Engineer: The binder covers a helical surface on an HTH tetR-type domain-containing protein, where many acidic side chains lie among some basic and hydrophobic ones.

The target sequence is: MPVSSDTRTRMIEATVEALRCRGVAGMSFTEVLRDSGAARGAIYHHFPGGKAQLVAEAATRYGHDVCAHLAELPAESPQHTVEAFLAAVRSVVQESACGGGCAVAAVTVGTDADDDTLRQVAATAFASWADQLAERLTTSGLPPGDAADLATTLITLLQGAHVLCRAAGTIEPFDQVARTAIELVRSRCHD

The starting 64-residue minibinder is: MARKIKLTPFQIRLARKYARNQYGLKATPAEVRRAARKLRYSKIPEGSVYFLRAIAELVHAARQ

Predicted complex (target, then binder):
């Protein structure tokens, strides 16, 4: 019987989860096939470029999903926007405390120096997140330069929080960073 | 308009994993599917981490 989503999409979704939990090196076709329910041989049928193609498409999908989420942040005030951002990402960072992570960060760390394609995918994703967050912050009332700086700061803090929470097995490093991020936006609103 | 939402087995497993990790809940597949239907008007991309986490939150809320 056909399933509700196509096999290609299921393999990409399984690969996103594998990247988040095990990184590029830990991702295997056996695991992707098992998690996606795909038949043996489906990988090269759908992804002739093999692992590199599948990883690149999974990181791209994850990057787009995050960006779409950031696009929905409220923009009533800079403080409200930052609070909403931190609330939205807290649950994702909680998964890092349980062994997950950011798929784009996993591609960044796991990429060989020779692999400009995966580096470009990661750089494009991070840039798109920073740009989207800066747009929400500008709309919320920050000057564009301040919005861009704060957006990059928040993305940086988020990636650090993924790493620290994964290592510690607890959400506390994120909660510490979130308190500081709120203080940063307050100082910018008073200027 | 409303989206038709039909979860894959992998998506159900992930939503159940997220309910366990966030709330300590052992969500059933039926609870996950019911929660997913509540997101039919949401703009959250189907199949994303954020979508599956929203399902977990709705399962938690329904048990309160």
């Amino acid at each position: 019987m056909p399933v509700s989503s196509d096999t290609r999409t299921r393999m990409i979704e399984a690969t996103v989860e594998a990247l988040r939990c095990r990184g590029v090196a830990g991702m295997s076709f056996t695991e992707v096939l098992r998690d996606s329910g795909a038949a043996r041989g489906a990988i090269y049928h759908h992804f002739p470029g093999g692992k590199a193609q599948l990883v690149a498409e999974a990181a791209t999908r994850y990057g787009h999903d995050v960006c779409a989420h950031l696009a929905e942040l409220p923009a009533e005030s800079p403080q409200h926007t930052v609070e909403a951002f931190l609330a939205a990402v807290r649950s994702v960072v909680q998964e890092s405390a349980c062994g997950g992570g950011c798929a784009v960060a996993a591609v960044t760390v796991g990429t060989d120096a020779d692999d400009d394609t995966l580096r470009q995918v990661a750089a494009t994703a991070f840039a798109s997140w920073a740009d989207q967050l800066a747009e929400r912050l500008t709309t919320s009332g920050l000057p564009p330069g301040d919005a861009a700086d704060l957006a990059t700061t928040l993305i940086t803090l988020l990636q650090g929080a993924h790493v620290l929470c994964r290592a510690a097995g607890t959400i506390e490093p994120f909660d510490q960073v979130a308190r500081t991020a709120i203080e940063l936006v307050r100082s910018r609103c008073h200027d | 308009m409303a989206r038709k939402i039909k979860l894959t087995p992998f998506q159900i497993r992930l939503a159940r994993k997220y309910a366990r990790n966030q709330y300590g809940l052992k969500a059933t597949p039926a609870e996950v599917r019911r929660a997913a239907r509540k997101l039919r008007y949401s703009k959250i991309p189907e199949g994303s981490v954020y979508f599956l986490r929203a399902i977990a939150e709705l399962v938690h809320a329904a048990r309160q």

Analyst: The binder's first helix runs from target E13, E17 and D35 toward E95, while its third helix meets target Y62, V66, H69 and V92. The structures and binding effects are all computed rather than measured, and may be mistaken.

Engineer: Consider the binder mutation Y50F. Does it raise, lower, or preserve binding to the target?

Analyst: Raises it greatly, by prediction. Y50, on the third helix, rests against target V66, H69 and V92. Phenylalanine keeps those contacts and adds target D65. Dropping the hydroxyl probably lets the ring sit more comfortably beside the valines. This mutant becomes the reference, the design that mutations are added to and compared with.

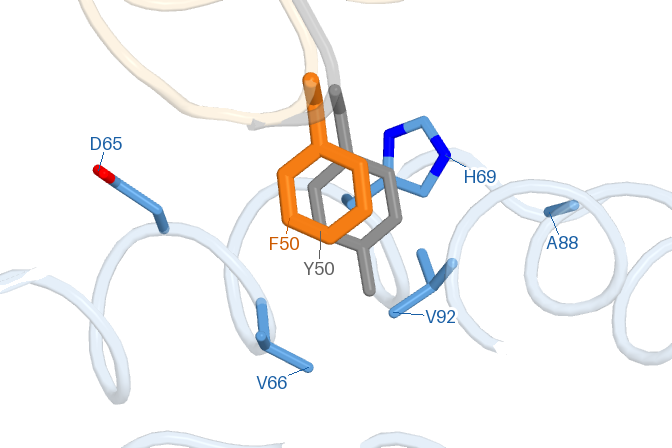
Y50F beside target D65, V66, H69 and V92, with the old side chain gray, the new one orange and target residues blue. Here and below, any dashes link polar atoms that lie close in one sampled model; the text goes by what most predictions agree on, which may be fewer bonds.

Engineer: Say whether R13Q raises binding.

Analyst: It doesn't; predicted binding falls sharply. In the reference, R13 on the first helix forms a salt bridge with target D35. Neutral glutamine cannot supply that charge pairing, which may be why the mutant has no reliable placement on the target.

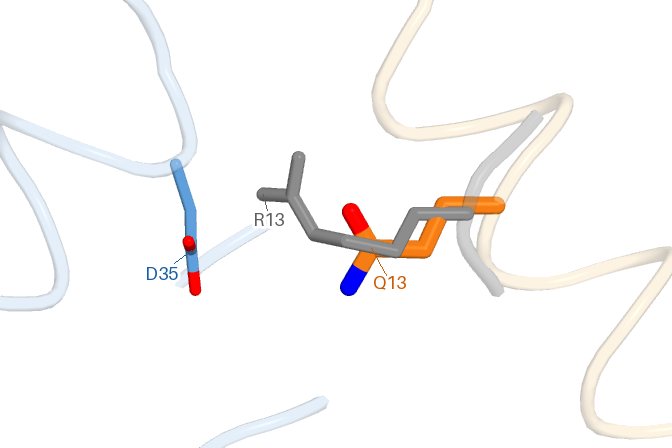
R13Q shown with target D35.

Engineer: Can you tell me whether binding gets worse or better with N21R?

Analyst: Much worse, the prediction says. N21, further along the first helix, hydrogen bonds to target E95 and lies against target C98. With arginine, no convincing complex emerges. A positive charge might seem suited to a nearby glutamate, but this side chain may be too long for the spot.

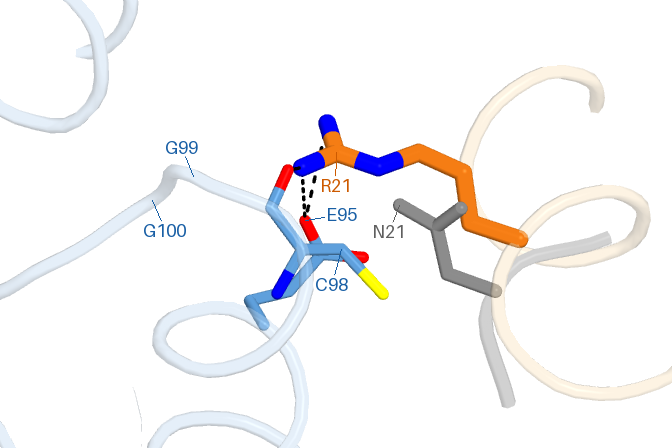
N21R near target E95, C98, G99 and G100.

Engineer: Consider Y18L. Does it raise, lower, or preserve binding?

Analyst: Lowers it steeply, as modelled. Y18 reaches from the first helix to hydrogen bond with target E17 and R20, and also touches target E95. The leucine mutant's binding position is uncertain. Leucine is shorter and has no hydroxyl, so the loss of those bonds is a plausible cause.

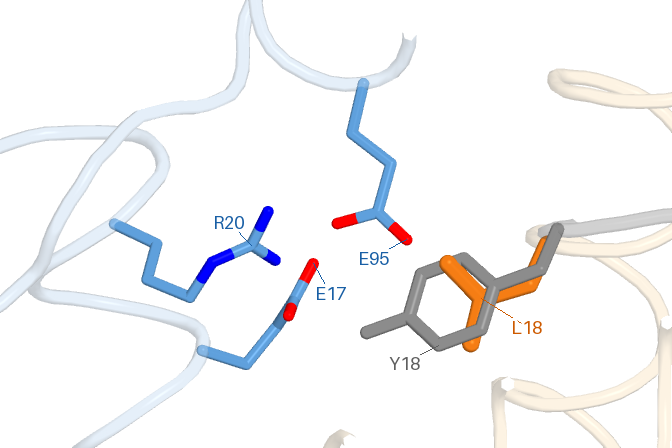
Y18L among target E17, R20 and E95.

Engineer: Say whether G47M raises binding.

Analyst: It doesn't; expected binding is far weaker, with no dependable bound arrangement. G47, in the loop before the third helix, only grazes target E13 and R61, so its contacts explain little. Methionine may crowd the space, or the loop may need a backbone shape that glycine adopts more easily.

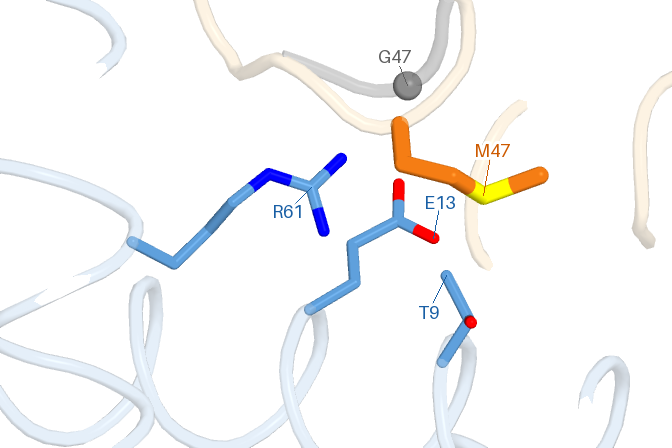
G47M with target T9, E13 and R61.

Engineer: Does binding get worse or better with F10K?

Analyst: Far worse, by prediction. In the reference, the F10 ring on the first helix lies across target A14, E17 and D35. Despite those acids, the lysine mutant cannot be placed with confidence. The site seems to reward covering the alanine and the carbon portions of the acidic side chains more than matching their charge.

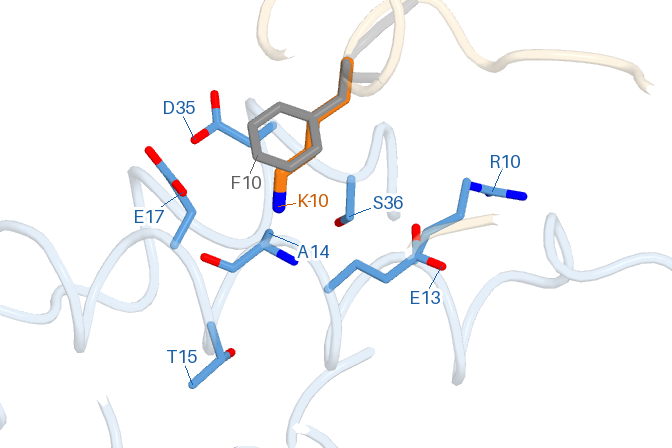
F10K laid onto the reference's pose, near target E13, A14, E17 and D35.

Engineer: Consider F10M. Is binding raised, lowered, or preserved?

Analyst: Lowered a great deal, as computed. Methionine is also hydrophobic, but it yields no trustworthy complex. A flexible chain apparently cannot replace the flat ring over target A14 and E17.

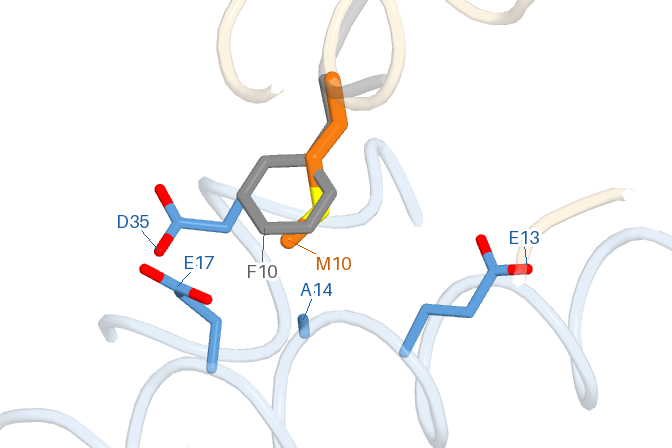
F10M beside target E13, A14, E17 and D35.

Engineer: Say whether F10N raises binding.

Analyst: It doesn't; predicted binding drops heavily, and where the mutant sits is unresolved. Asparagine is small and polar, so it probably leaves bare much of the surface that phenylalanine covers.

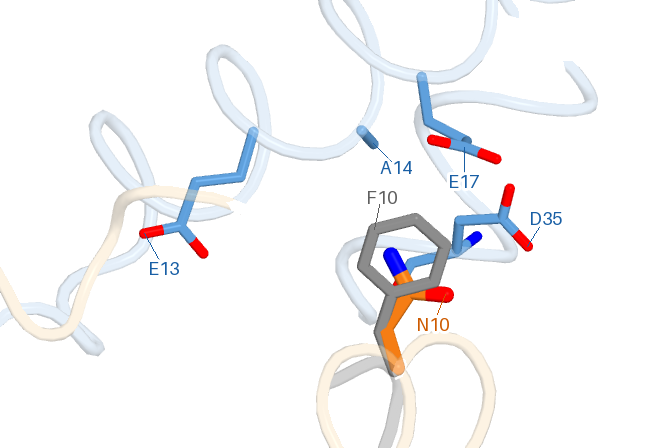
F10N overlaid on the reference's pose, with target E13, A14, E17 and D35.

Engineer: Can you tell me whether binding gets worse or better with R13E?

Analyst: Much worse, as modelled, with no settled binding position. The salt bridge partner of target D35 becomes an acid that would tend to repel it. Together with the glutamine mutant, this suggests the positive charge matters.

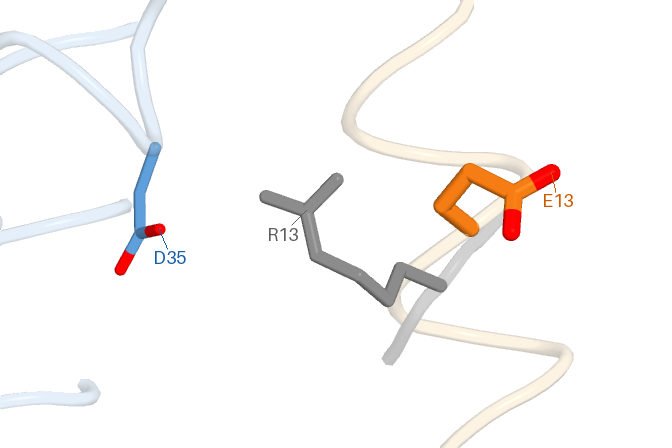
R13E shown with target D35.

Engineer: Consider R53W. Does it raise, lower, or preserve binding?

Analyst: Lowers it sharply, in the prediction. R53, on the third helix, hydrogen bonds to target S91 and touches target V92 and E95, though it sits near the like charge of target R20. Tryptophan still meets V92 and E95 but loses S91, and binder V49 loses contact with target R20. The bulky ring may disturb the local fit enough to outweigh any relief from repulsion.

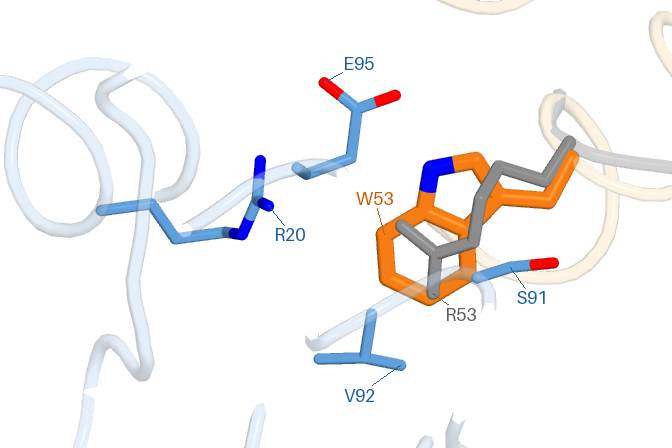
R53W among target R20, S91, V92 and E95.

Engineer: Say whether F50S raises binding.

Analyst: It doesn't; computed binding is far poorer, and no credible complex appears. Serine is probably too small and polar to replace the ring against target D65, V66, H69 and V92.

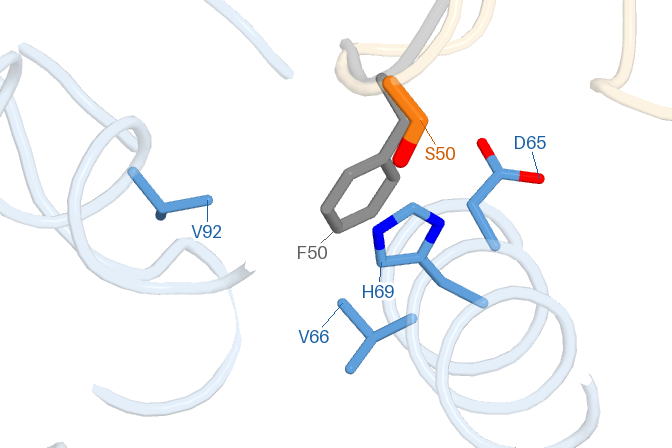
F50S laid onto the reference's pose, beside target D65, V66, H69 and V92.

Engineer: Does binding get worse or better with R53L?

Analyst: Far better, by prediction. Leucine gives up the hydrogen bond to target S91 but stays nestled against S91, V92 and E95, and it puts no positive charge near target R20. Binder P45 also gains contact with target A68. Since tryptophan removes the charge too, the benefit likely depends on doing so with a side chain that fits. The reference is now Y50F+R53L.

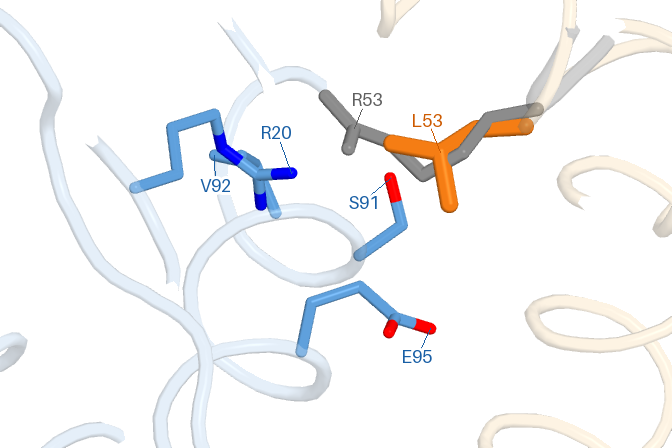
R53L among target R20, S91, V92 and E95.

Engineer: Consider F50Q. Does it raise, lower, or preserve binding?

Analyst: Lowers it greatly, as modelled, leaving the binder's placement in doubt. Glutamine is longer than serine but offers no nonpolar ring to target V66, H69 and V92. Tyrosine, serine and glutamine all trail phenylalanine, which suggests polar groups are unwelcome here.

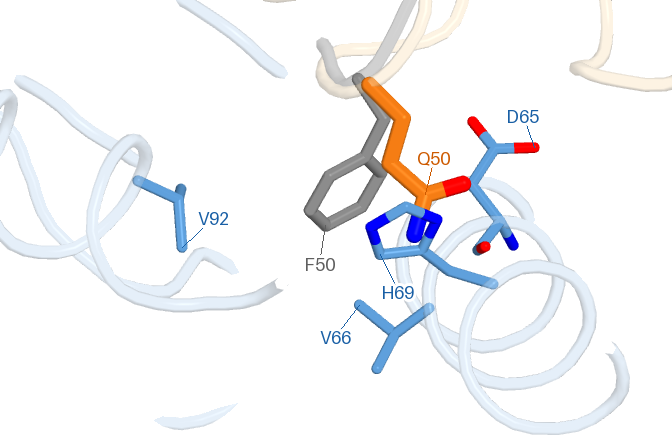
F50Q overlaid on the reference's pose, with target D65, V66, H69 and V92.

Engineer: Say whether N21S raises binding.

Analyst: It doesn't; it lowers predicted binding. Serine keeps the hydrogen bond to target E95 and the contact with target C98. However, it loses asparagine's snug fit against E95 and a backbone hydrogen bond to target Q94, while binder V49 parts from target Y62. With arginine also disfavored, asparagine's intermediate size seems to suit the site.

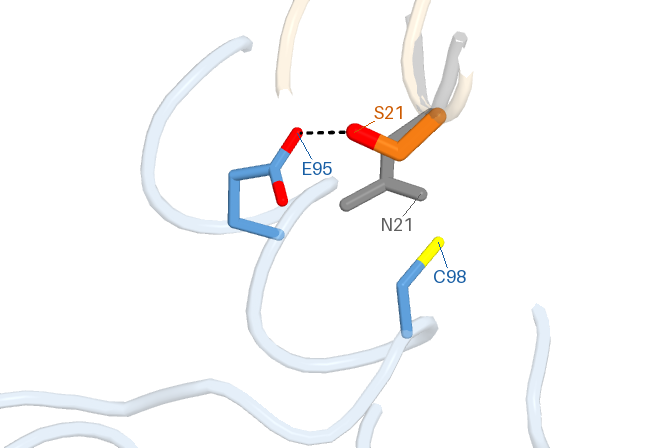
N21S next to target E95 and C98.

Engineer: Can you tell me whether binding gets worse or better with F10Y?

Analyst: Much worse, as computed. Tyrosine still touches target A14 and D35 but no longer E17, and binder N21 loses its backbone hydrogen bond to target Q94. The added hydroxyl may displace the ring and nudge the helix, which would account for a change so far away.

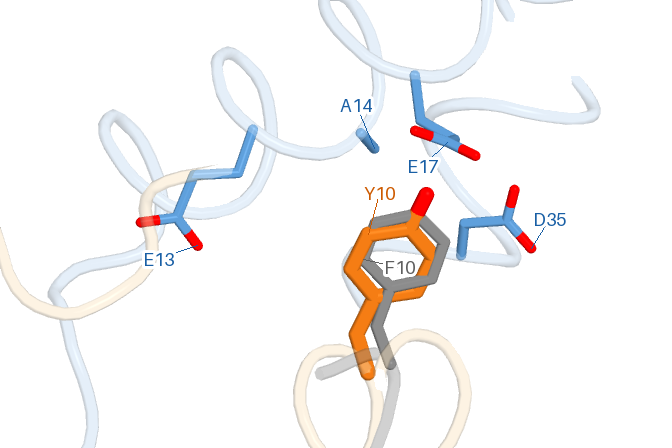
F10Y beside target E13, A14, E17 and D35.

Engineer: Consider E46K. Does it raise, lower, or preserve binding?

Analyst: Roughly preserves it, by prediction. This loop residue hydrogen bonds to target R61 through its backbone, and lysine does the same, which likely explains why reversing the charge matters so little. Binder V49 loses contact with target Y62 at no evident cost. The reference keeps E46.

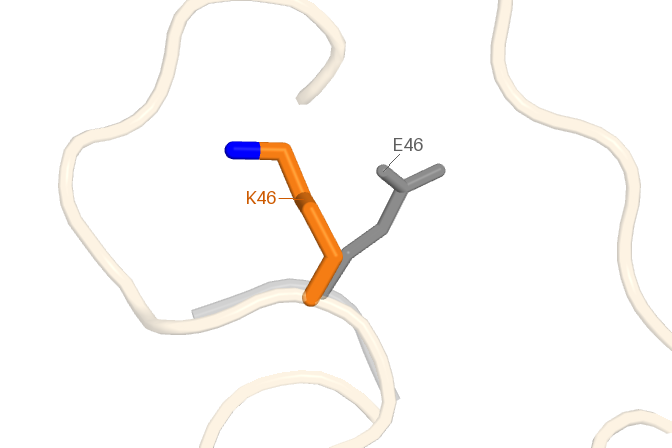
E46K, with no target residue close enough to be drawn.

Engineer: Say whether V49W raises binding.

Analyst: It doesn't; expected binding falls. V49, on the third helix, sits against target R20 and Y62. Tryptophan keeps both and also reaches target V92 and E95. Elsewhere, though, binder Y18 loses its hydrogen bond to target R20, binder P45 leaves target A68, and binder E46 loses its backbone bond to target R61. The larger ring seems to gain its contacts by pushing other residues out of place.

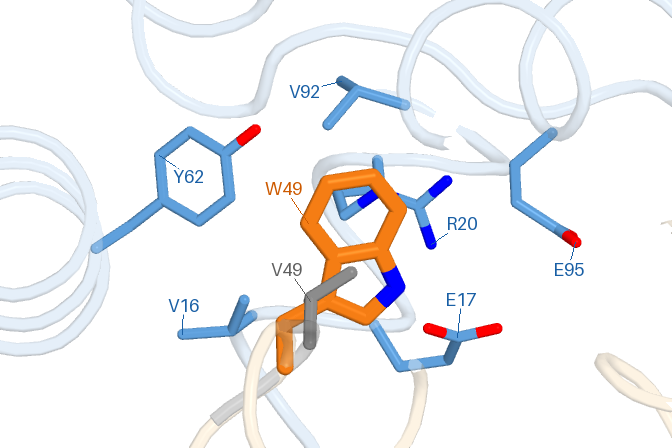
V49W among target V16, E17, R20, Y62, V92 and E95.

Engineer: Which design comes out best overall?

Analyst: Y50F+R53L, which is predicted to bind far better than the start and has a confidently modelled interface.

Its sequence is: MARKIKLTPFQIRLARKYARNQYGLKATPAEVRRAARKLRYSKIPEGSVFFLLAIAELVHAARQ

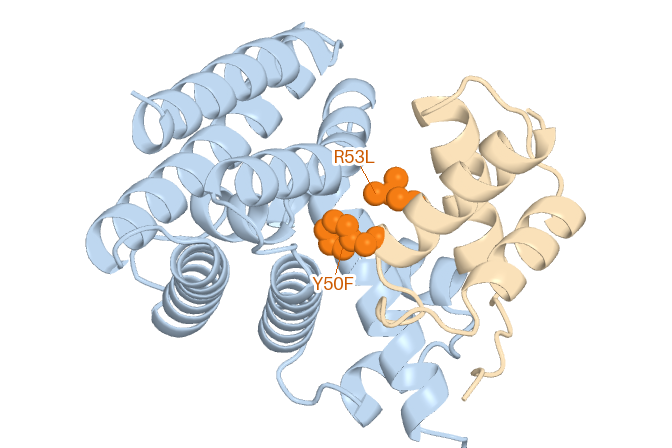
The whole final complex, with the target pale blue, the binder pale orange and the Y50F+R53L side chains as orange spheres.

Engineer: So what does this target want from a binder?

Analyst: On the binder's third helix, the predictions favor nonpolar side chains of fitting size: phenylalanine at 50 against target V66, H69 and V92, leucine at 53 beside target S91 and V92, and a compact valine at 49.

On the first helix, they favor a plain phenyl ring at 10 over target A14 and E17, and a positive charge at 13 for target D35. Tyrosine at 18 supplies hydrogen bonds to target E17 and R20, and asparagine at 21 fits against target E95. In the loop, glycine is preferred to methionine at 47, while 46 tolerates either charge.

The predictions argue against polar groups at binder positions 10 and 50, even a single hydroxyl, and against arginine at 21 or 53 and tryptophan at 49 or 53. A nearby target acid is not reason enough to add a positive charge, and a larger side chain can cost more elsewhere than it gains locally.